# Mutating a nanobody against a DUF3293 domain-containing protein

The target is a DUF3293 domain-containing protein from Rhodovarius sp.

Target sequence: MRPALERVFRASAYHVDGRLLRVGRRPLWPGPPAVLLTAHNPHSRRHPPGWNARMLRALDAALRRNPWREAESGQGAWLEIQRLVEMDARAGLVLARRFRQNAVLVLKRHQPPILVILVRAP

Starting nanobody, numbered sequentially along the chain: DVQLQESGGGLVQAGGSLRLSCAASGSDISDYIVGWWRQAPGKEREFVARIYYASSTRLADSVKGRFTISIDSAENTLALQMNRLKPEDTAVYYCFAIDNRRYWGQGTQVTVSS

Structure prediction before any mutation:
Amino acid sequence: MRPALERVFRASAYHVDGRLLRVGRRPLWPGPPAVLLTAHNPHSRRHPPGWNARMLRALDAALRRNPWREAESGQGAWLEIQRLVEMDARAGLVLARRFRQNAVLVLKRHQPPILVILVRAP
Amino acid sequence: DVQLQESGGGLVQAGGSLRLSCAASGSDISDYIVGWWRQAPGKEREFVARIYYASSTRLADSVKGRFTISIDSAENTLALQMNRLKPEDTAVYYCFAIDNRRYWGQGTQVTVSS
Repeated sequence: MRPALERVFRASAYHVDGRLLRVGRRPLWPGPPAVLLTAHNPHSRRHPPGWNARMLRALDAALRRNPWREAESGQGAWLEIQRLVEMDARAGLVLARRFRQNAVLVLKRHQPPILVILVRAP
Repeated sequence: DVQLQESGGGLVQAGGSLRLSCAASGSDISDYIVGWWRQAPGKEREFVARIYYASSTRLADSVKGRFTISIDSAENTLALQMNRLKPEDTAVYYCFAIDNRRYWGQGTQVTVSS
């Protein structure tokens, strides 16, 4: 992942379970181990129309046995829909890689949100 | 690609209601995160609301309980119902859509007088 993109993810606001969270900052996550997952890839400009909607449906199908709540990330006027899923970080990283995510937000009880990078700069 | 055209802005007295509409063409509006931002004179653009097909809505705290956002799939339009309007709601309202790009309408003026 390019350093400029990592800075965007780190500067983003995350609307999660009625809270506004930011990487490495307060408020701390009060809940059980969780991850934010998405199938949206806002930096790809070559996806066919409806790609993000279809990929999100595929993620929801992969989560049919994992209760999830809606979350959202954003930077300025940019928005991305997320799924808040209670699962350990390892399981979350497997799914994030399957859906070709560059990074994933990991939530651990009483810790600030952690950004985990899945794709290193070329 | 999607093209967005707002309508429904105007002058309304405080306590009144107004319904904004955003017509989408070129694509199915349900494939996008869609919503509204607004910009008051001398201020930065401010998030108002967004909706996405199978997702819940999110509204800014300043408009919760007063504004409602909805999609009409048959008409391929986005609507913002604005109730109990206040002078502080005076702004240009911009429709937006996001998939792997951002798209903006040209804006529609809402003026709330006392």

No binder described here has been made or assayed, so all structures and binding effects are predictions.

## Position 58 and the CDR3 loop

The first design mutates the binder's Arg58 to Tyr and Arg101 to Glu, and the prediction flags a large affinity loss. In the starting nanobody, Arg58 in CDR2 rests against target His15 and forms a salt bridge with Glu72, which tyrosine cannot do. Arg101 in CDR3 only grazes target Trp78, though its charge reversal may also matter. The starting nanobody remains the template, the best design so far, on which each new one is built.

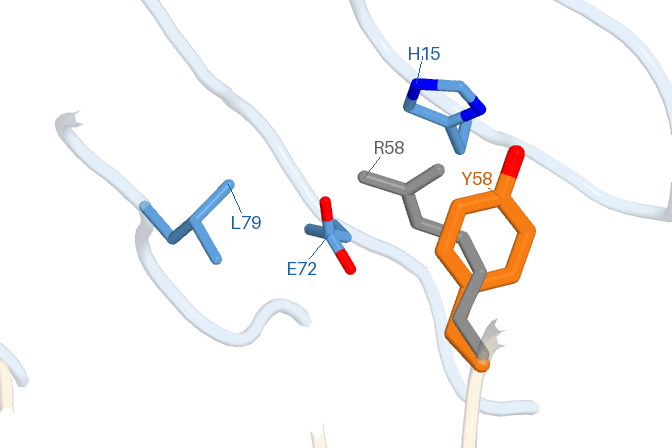
Arg58 to Tyr on the template's pose, with the old side chain gray, the new one orange, and target His15, Glu72 and Leu79 blue. The close-ups each come from a single predicted structure, whose polar contacts are dashed; the text counts only contacts that most of the models share.

Consider Arg58 to Thr with Ile98 to Thr. Predicted affinity is far lower than the template's, and no reliable bound pose emerges. Threonine is short and neutral, so it cannot reproduce the salt bridge to target Glu72. In CDR3, it also puts a hydroxyl where Ile98 lies against target Trp78 and Leu79.

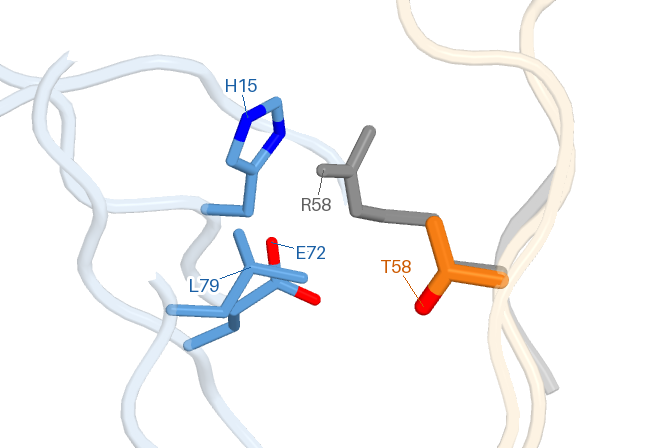
Arg58 to Thr on the template's pose, near target His15, Glu72 and Leu79.

## Positions 31 and 96 and the CDR2 face

Relative to the template, a design with Asp31 to His and Phe96 to Trp is predicted to bind better. His31 in CDR1 sits against target Gly50, as the aspartate did. Trp96 in CDR3 keeps the contact with target Leu79, adds one with Ala77, and hydrogen-bonds to the Ala77 backbone, while the binder's Ile98 loses touch with Leu79. The indole NH, which phenylalanine lacks, is a plausible source of the gain, but the two mutations are not separated. Both enter the template.

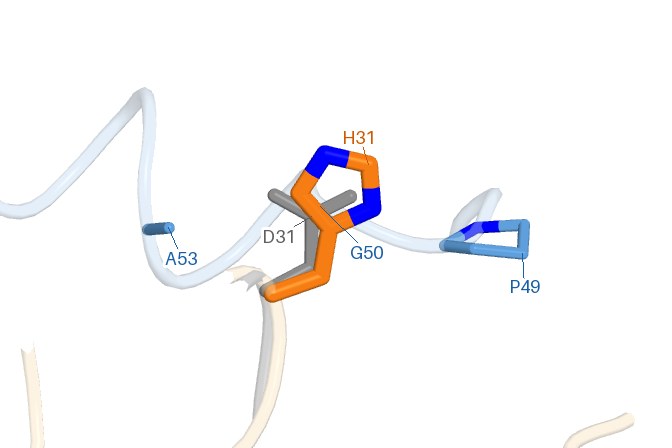
Asp31 to His beside target Pro49, Gly50 and Ala53.

With Arg50 to Lys, Tyr52 to Phe and Arg58 to Ser, all in CDR2, predicted binding drops sharply. In the template, Arg50 pairs with target Glu70 and Glu72, and Tyr52 lies against Leu56 and Ile81 while hydrogen-bonding to the backbone of target Ala53. Lysine offers fewer hydrogen-bond donors, phenylalanine has no hydroxyl, and serine gives up the Arg58 salt bridge. Several polar links probably weaken at once.

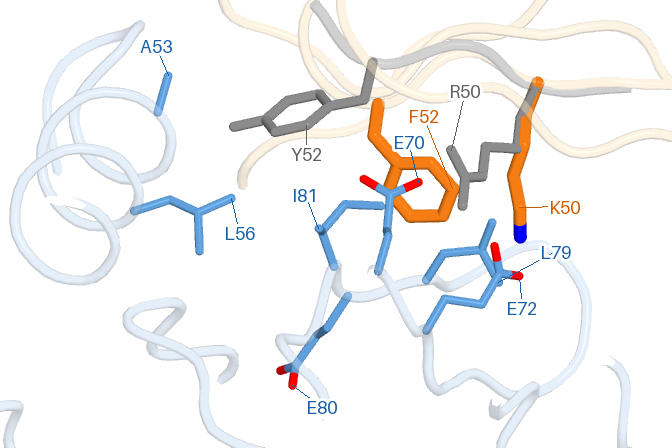
Tyr52 to Phe and Arg50 to Lys on the template's pose, with target Ala53, Leu56, Glu70, Glu72 and Ile81.

For Tyr53 to Asn with Ser56 to Lys, the prediction flags a large affinity loss. The binder's Tyr53 leans on target Arg57 and hydrogen-bonds to it, and asparagine offers much less surface. Ser56 hydrogen-bonds to target Glu70. Lysine might seem a natural partner for that acid, but it may be too long for a spot that serine already reaches.

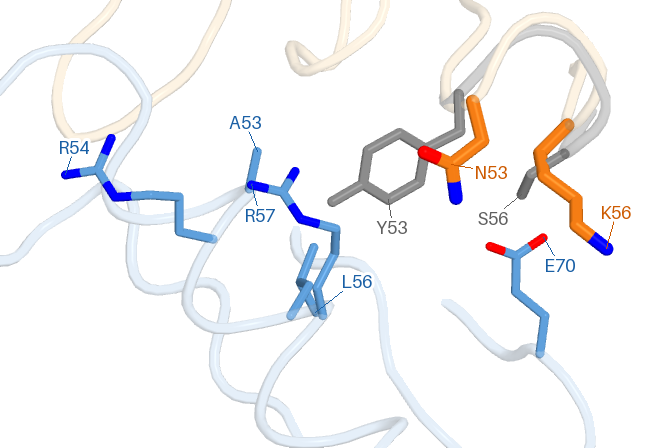
Tyr53 to Asn and Ser56 to Lys near target Leu56, Arg57 and Glu70.

Consider Trp96 to Val with Asp99 to Ser. Expected affinity is greatly lowered, and the model cannot place the binder with confidence. Valine has neither the broad ring that covers target Ala77 and Leu79 nor the NH that bonds to the backbone. Asp99 merely brushes target Asn52 and Trp78, so position 96 is the likelier cause.

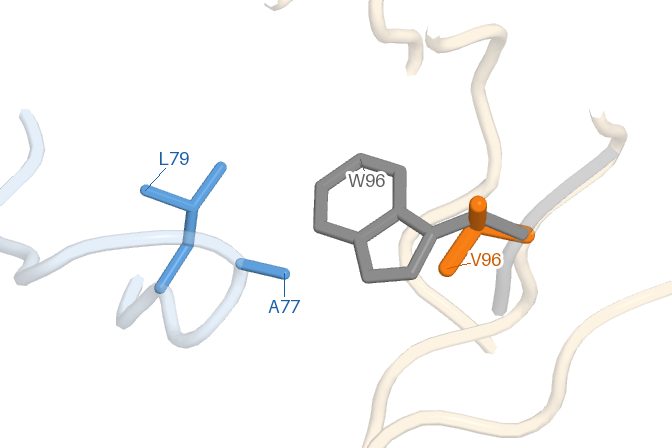
Trp96 to Val on the template's pose, beside target Ala77 and Leu79.

Relative to the template, the combination of Arg58 to His, Trp96 to Tyr and Arg101 to Gln is predicted to bind worse. The binder shifts on the target. His58 hydrogen-bonds to target Glu70 in place of the arginine's contacts with His15 and Glu72. Tyr96 keeps Leu79 but loses Ala77, and Gln101 only skims target Arg46. Binder residues 50, 52 and 53 find new contacts, which apparently do not offset these losses or the withdrawal of CDR1 from target Gly50, Leu79 and Glu80.

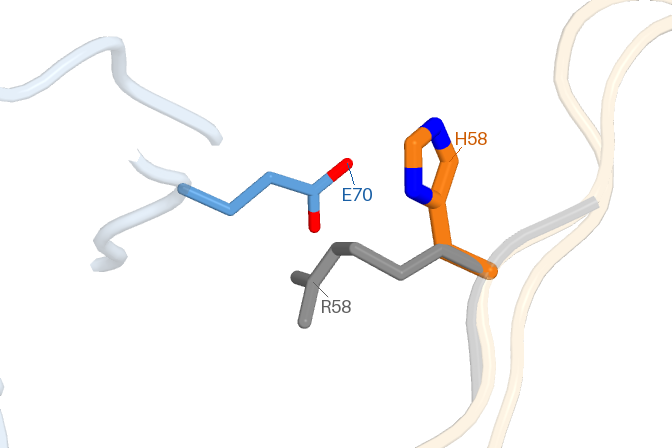
Arg58 to His near target Glu70, with the old binder laid onto the new pose.

Given His31 to Tyr, Arg50 to Leu and Tyr52 to Phe, modelled binding falls steeply. Leucine removes the positive charge facing target Glu70 and Glu72, and phenylalanine again cannot bond to the backbone of target Ala53. Tyr31 also brings a larger ring up to target Gly50. Any of these could explain why no dependable pose is found.

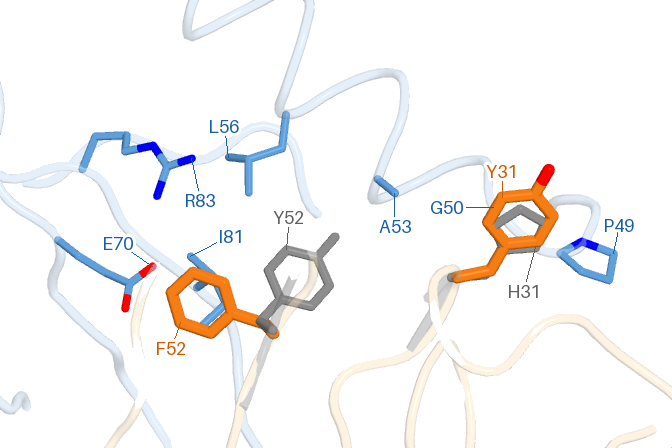
Tyr52 to Phe and His31 to Tyr on the template's pose, with target Pro49, Gly50, Ala53, Leu56 and Ile81.

For Arg58 to Lys with Arg101 to Ser, the prediction flags a large affinity loss. Lysine keeps the charge but lacks the flat guanidinium group, which can lie against target His15 while pairing with Glu72. Charge alone may therefore be insufficient at 58. However, every design so far that replaces Arg101 also fares worse, so its slight contact with target Trp78 does not rule it out.

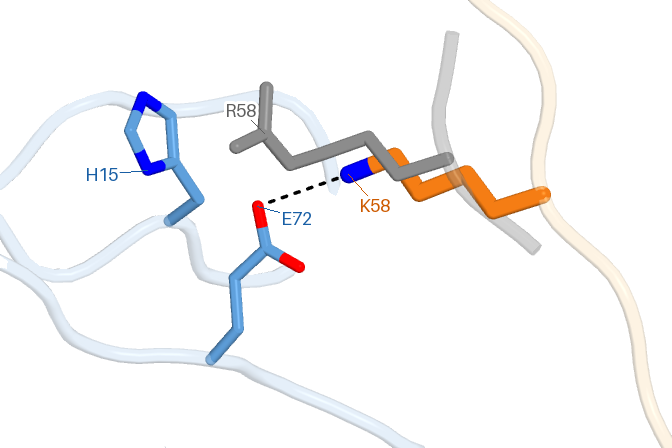
Arg58 to Lys beside target His15 and Glu72.

## The CDR3 tip and the neighbouring loops

Consider His31 to Ser, Asp99 to Ser and Asn100 to Tyr. Predicted affinity is far below the template's. Asn100 in CDR3 hydrogen-bonds to the backbone of target Arg45, and a bulky tyrosine is unlikely to keep that geometry. Ser31 has less surface to offer target Gly50, while Ser99 alters a residue with only marginal contacts.

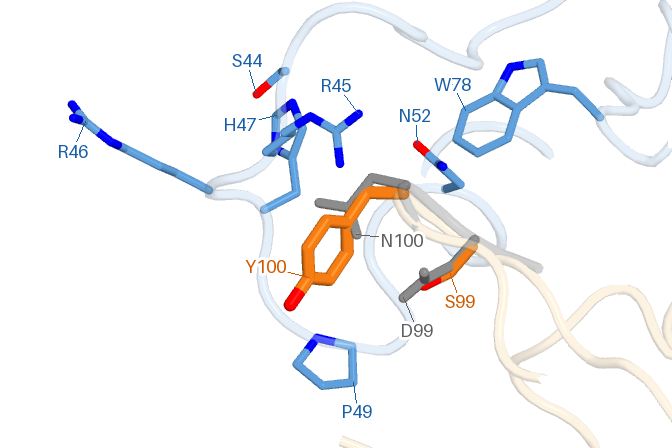
Asn100 to Tyr and Asp99 to Ser on the template's pose, near target Arg45, His47, Asn52 and Trp78.

Relative to the template, Tyr52 to Leu with Tyr53 to Trp is expected to bind much worse. Leucine could suit target Leu56 and Ile81, but it cannot hydrogen-bond to the Ala53 backbone. Tryptophan stays aromatic opposite target Arg57 but changes both the ring's size and its polar group. Hydrophobic character alone does not seem to replace these tyrosines.

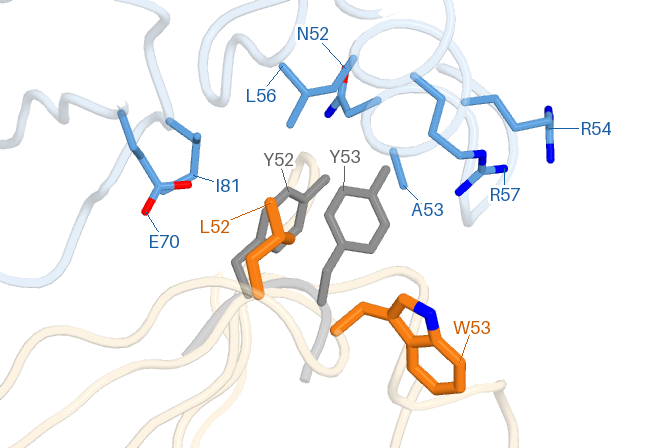
Tyr52 to Leu and Tyr53 to Trp with target Ala53, Leu56, Arg57 and Ile81.

With Ser56 to Lys and Arg102 to Leu, predicted binding drops a long way. Lys56 again replaces the short hydrogen-bond partner of target Glu70. Arg102 in CDR3 lies along target Ala77 and Trp78, and leucine is shorter, branched and uncharged. Both designs carrying Lys56 fare badly, so this one says little about leucine itself.

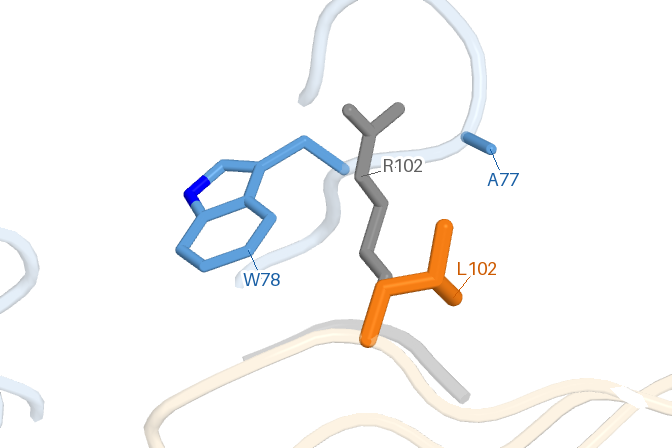
Arg102 to Leu on the template's pose, beside target Ala77 and Trp78.

For Ile33 to Arg, Tyr53 to Leu and Asn100 to Asp, the prediction flags a large affinity loss. Ile33 in CDR1 sits on the target strand carrying Leu79, Glu80 and Ile81, where a long charged side chain probably fits poorly despite the glutamate. Leu53 cannot hydrogen-bond to target Arg57. Asp100 lacks the amide NH2 that may supply the bond to the target's Arg45 backbone.

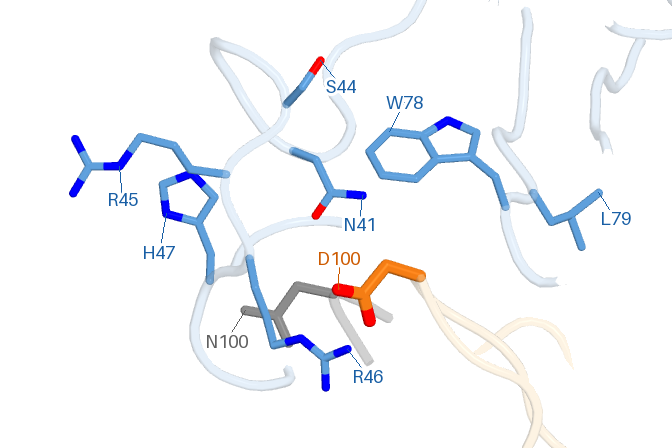
Asn100 to Asp near target Asn41, Arg45, Arg46, His47 and Trp78.

Consider Ile98 to Val with Arg102 to Lys. Predicted affinity is raised relative to the template. Val98 still touches target Trp78, and Lys102 still lies along Ala77 and Trp78. Each mutation trims a side chain while keeping its character, which might ease the fit, but the unchanged contacts do not explain the gain. Both are carried forward.

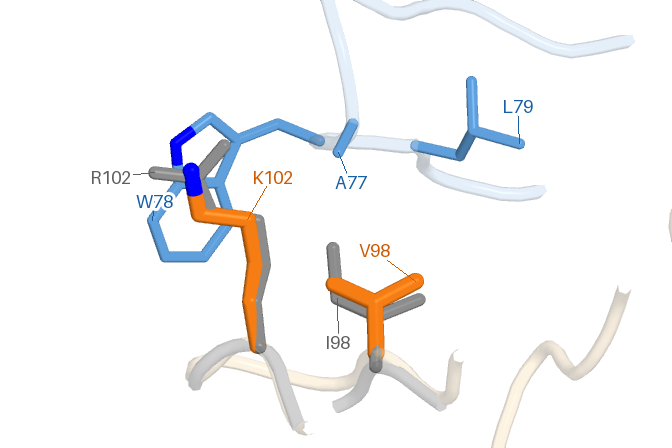
Ile98 to Val and Arg102 to Lys with target Ala77, Trp78 and Leu79.

Relative to this new template, Ser56 to Tyr with Asn100 to Trp is predicted to bind far worse. Ser56 hydrogen-bonds to target Glu70, and tyrosine would hold its hydroxyl much farther out. Asn100 now lightly touches target Asn41, the Arg45 to His47 loop, Asn52 and Trp78. Those many near neighbours suggest little room for an indole.

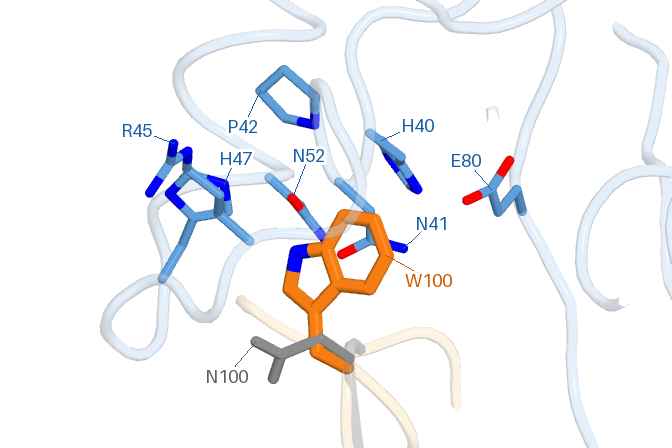
Asn100 to Trp on the template's pose, among target His40, Asn41, Arg45, His47 and Asn52.

## The rim and the target's Ala77 to Ile81 stretch

Given Ile29 to Val, Ala54 to Pro and Asp99 to Asn, predicted binding rises. Positions 29 in CDR1 and 54 in CDR2 make no lasting target contact before or after. Asn99 grazes target Asn52 and Trp78, much as the aspartate did. Proline may stiffen CDR2, or removing a charge at the rim may help, but the contacts do not settle the cause. All three mutations join the template.

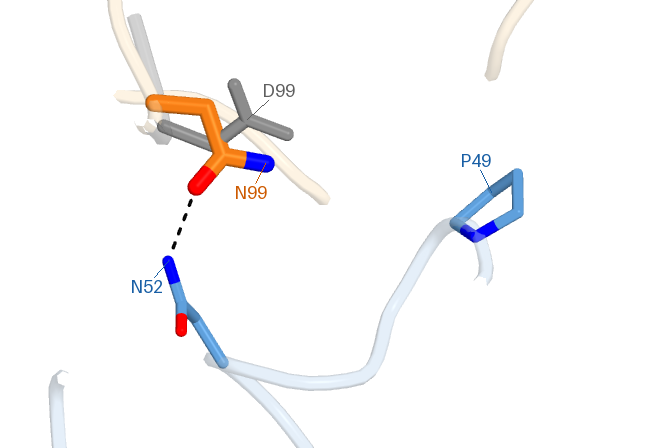
Asp99 to Asn near target Pro49 and Asn52.

For Trp96 to Phe with Lys102 to Arg, both returns to starting residues, the prediction flags a large affinity loss. Arg102 touches target Ala77 and Trp78 just as lysine does. Phe96 keeps target Leu79 but loses both the contact with Ala77 and the hydrogen bond to its backbone. This points toward the tryptophan, in line with the designs carrying valine or tyrosine at 96, though none changes that position alone.

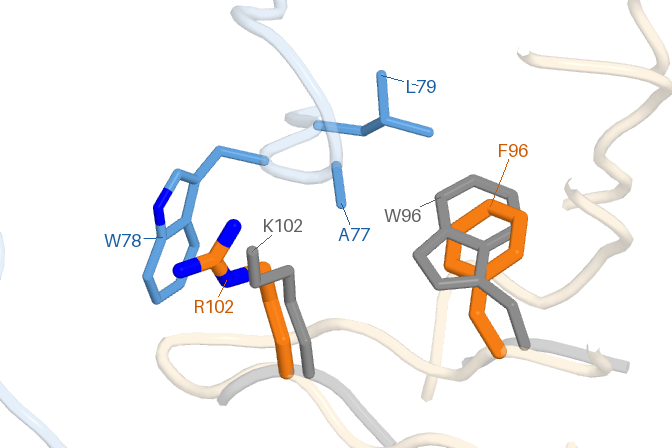
Trp96 to Phe and Lys102 to Arg with target Ala77, Trp78 and Leu79.

Consider Ile33 to Val with Arg101 to Ser. Computed affinity is much lower than the template's. Val33, one carbon smaller, keeps target Leu79 and Ile81 but no longer reaches Glu80. Ser101 loses the arginine's faint contact with target Trp78, along with its charge. These small contact changes do not fully account for so large a drop.

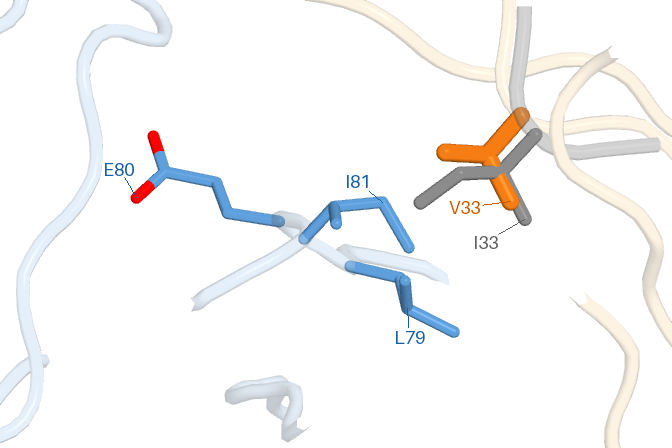
Ile33 to Val against target Leu79, Glu80 and Ile81.

## The interface as a whole

The best design overall carries Ile29 to Val, Asp31 to His, Ala54 to Pro, Phe96 to Trp, Ile98 to Val, Asp99 to Asn and Arg102 to Lys. It is predicted to bind far better than the starting nanobody, with a confidently modelled interface.

Final sequence: DVQLQESGGGLVQAGGSLRLSCAASGSDVSHYIVGWWRQAPGKEREFVARIYYPSSTRLADSVKGRFTISIDSAENTLALQMNRLKPEDTAVYYCWAVNNRKYWGQGTQVTVSS

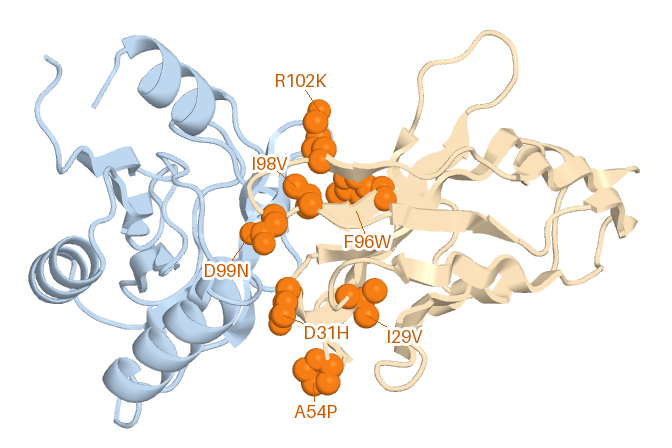
The final complex, with the target pale blue, the binder pale orange and the side chains that differ from the start as orange spheres.

The predictions favor a binder that closely covers the target from Gly76 to Ile81. Tryptophan at binder position 96 supplies both a broad ring for Ala77 and Leu79 and a backbone hydrogen bond. Ile33 spans target Leu79 to Ile81, Val98 and Lys102 meet Trp78, and the framework's Trp37 and Trp104 rest on Ala77. At the edge, the binder's His31 lies against target Pro49 and Gly50.

In CDR2, the predictions favor arginines at 50 and 58 to pair with target Glu72, a small serine at 56 to hydrogen-bond to Glu70, and tyrosine at 52 against target Leu56 and Ile81. They also favor keeping the binder's Tyr53, Asn100 and Arg101, although none is a steady contact in the final model.

Because every design changes several residues, these preferences remain inferences. The predictions disfavor bulky residues at binder positions 56 and 100, smaller ones at 96, and replacing Ile33 or the CDR2 arginines, even with close chemical relatives.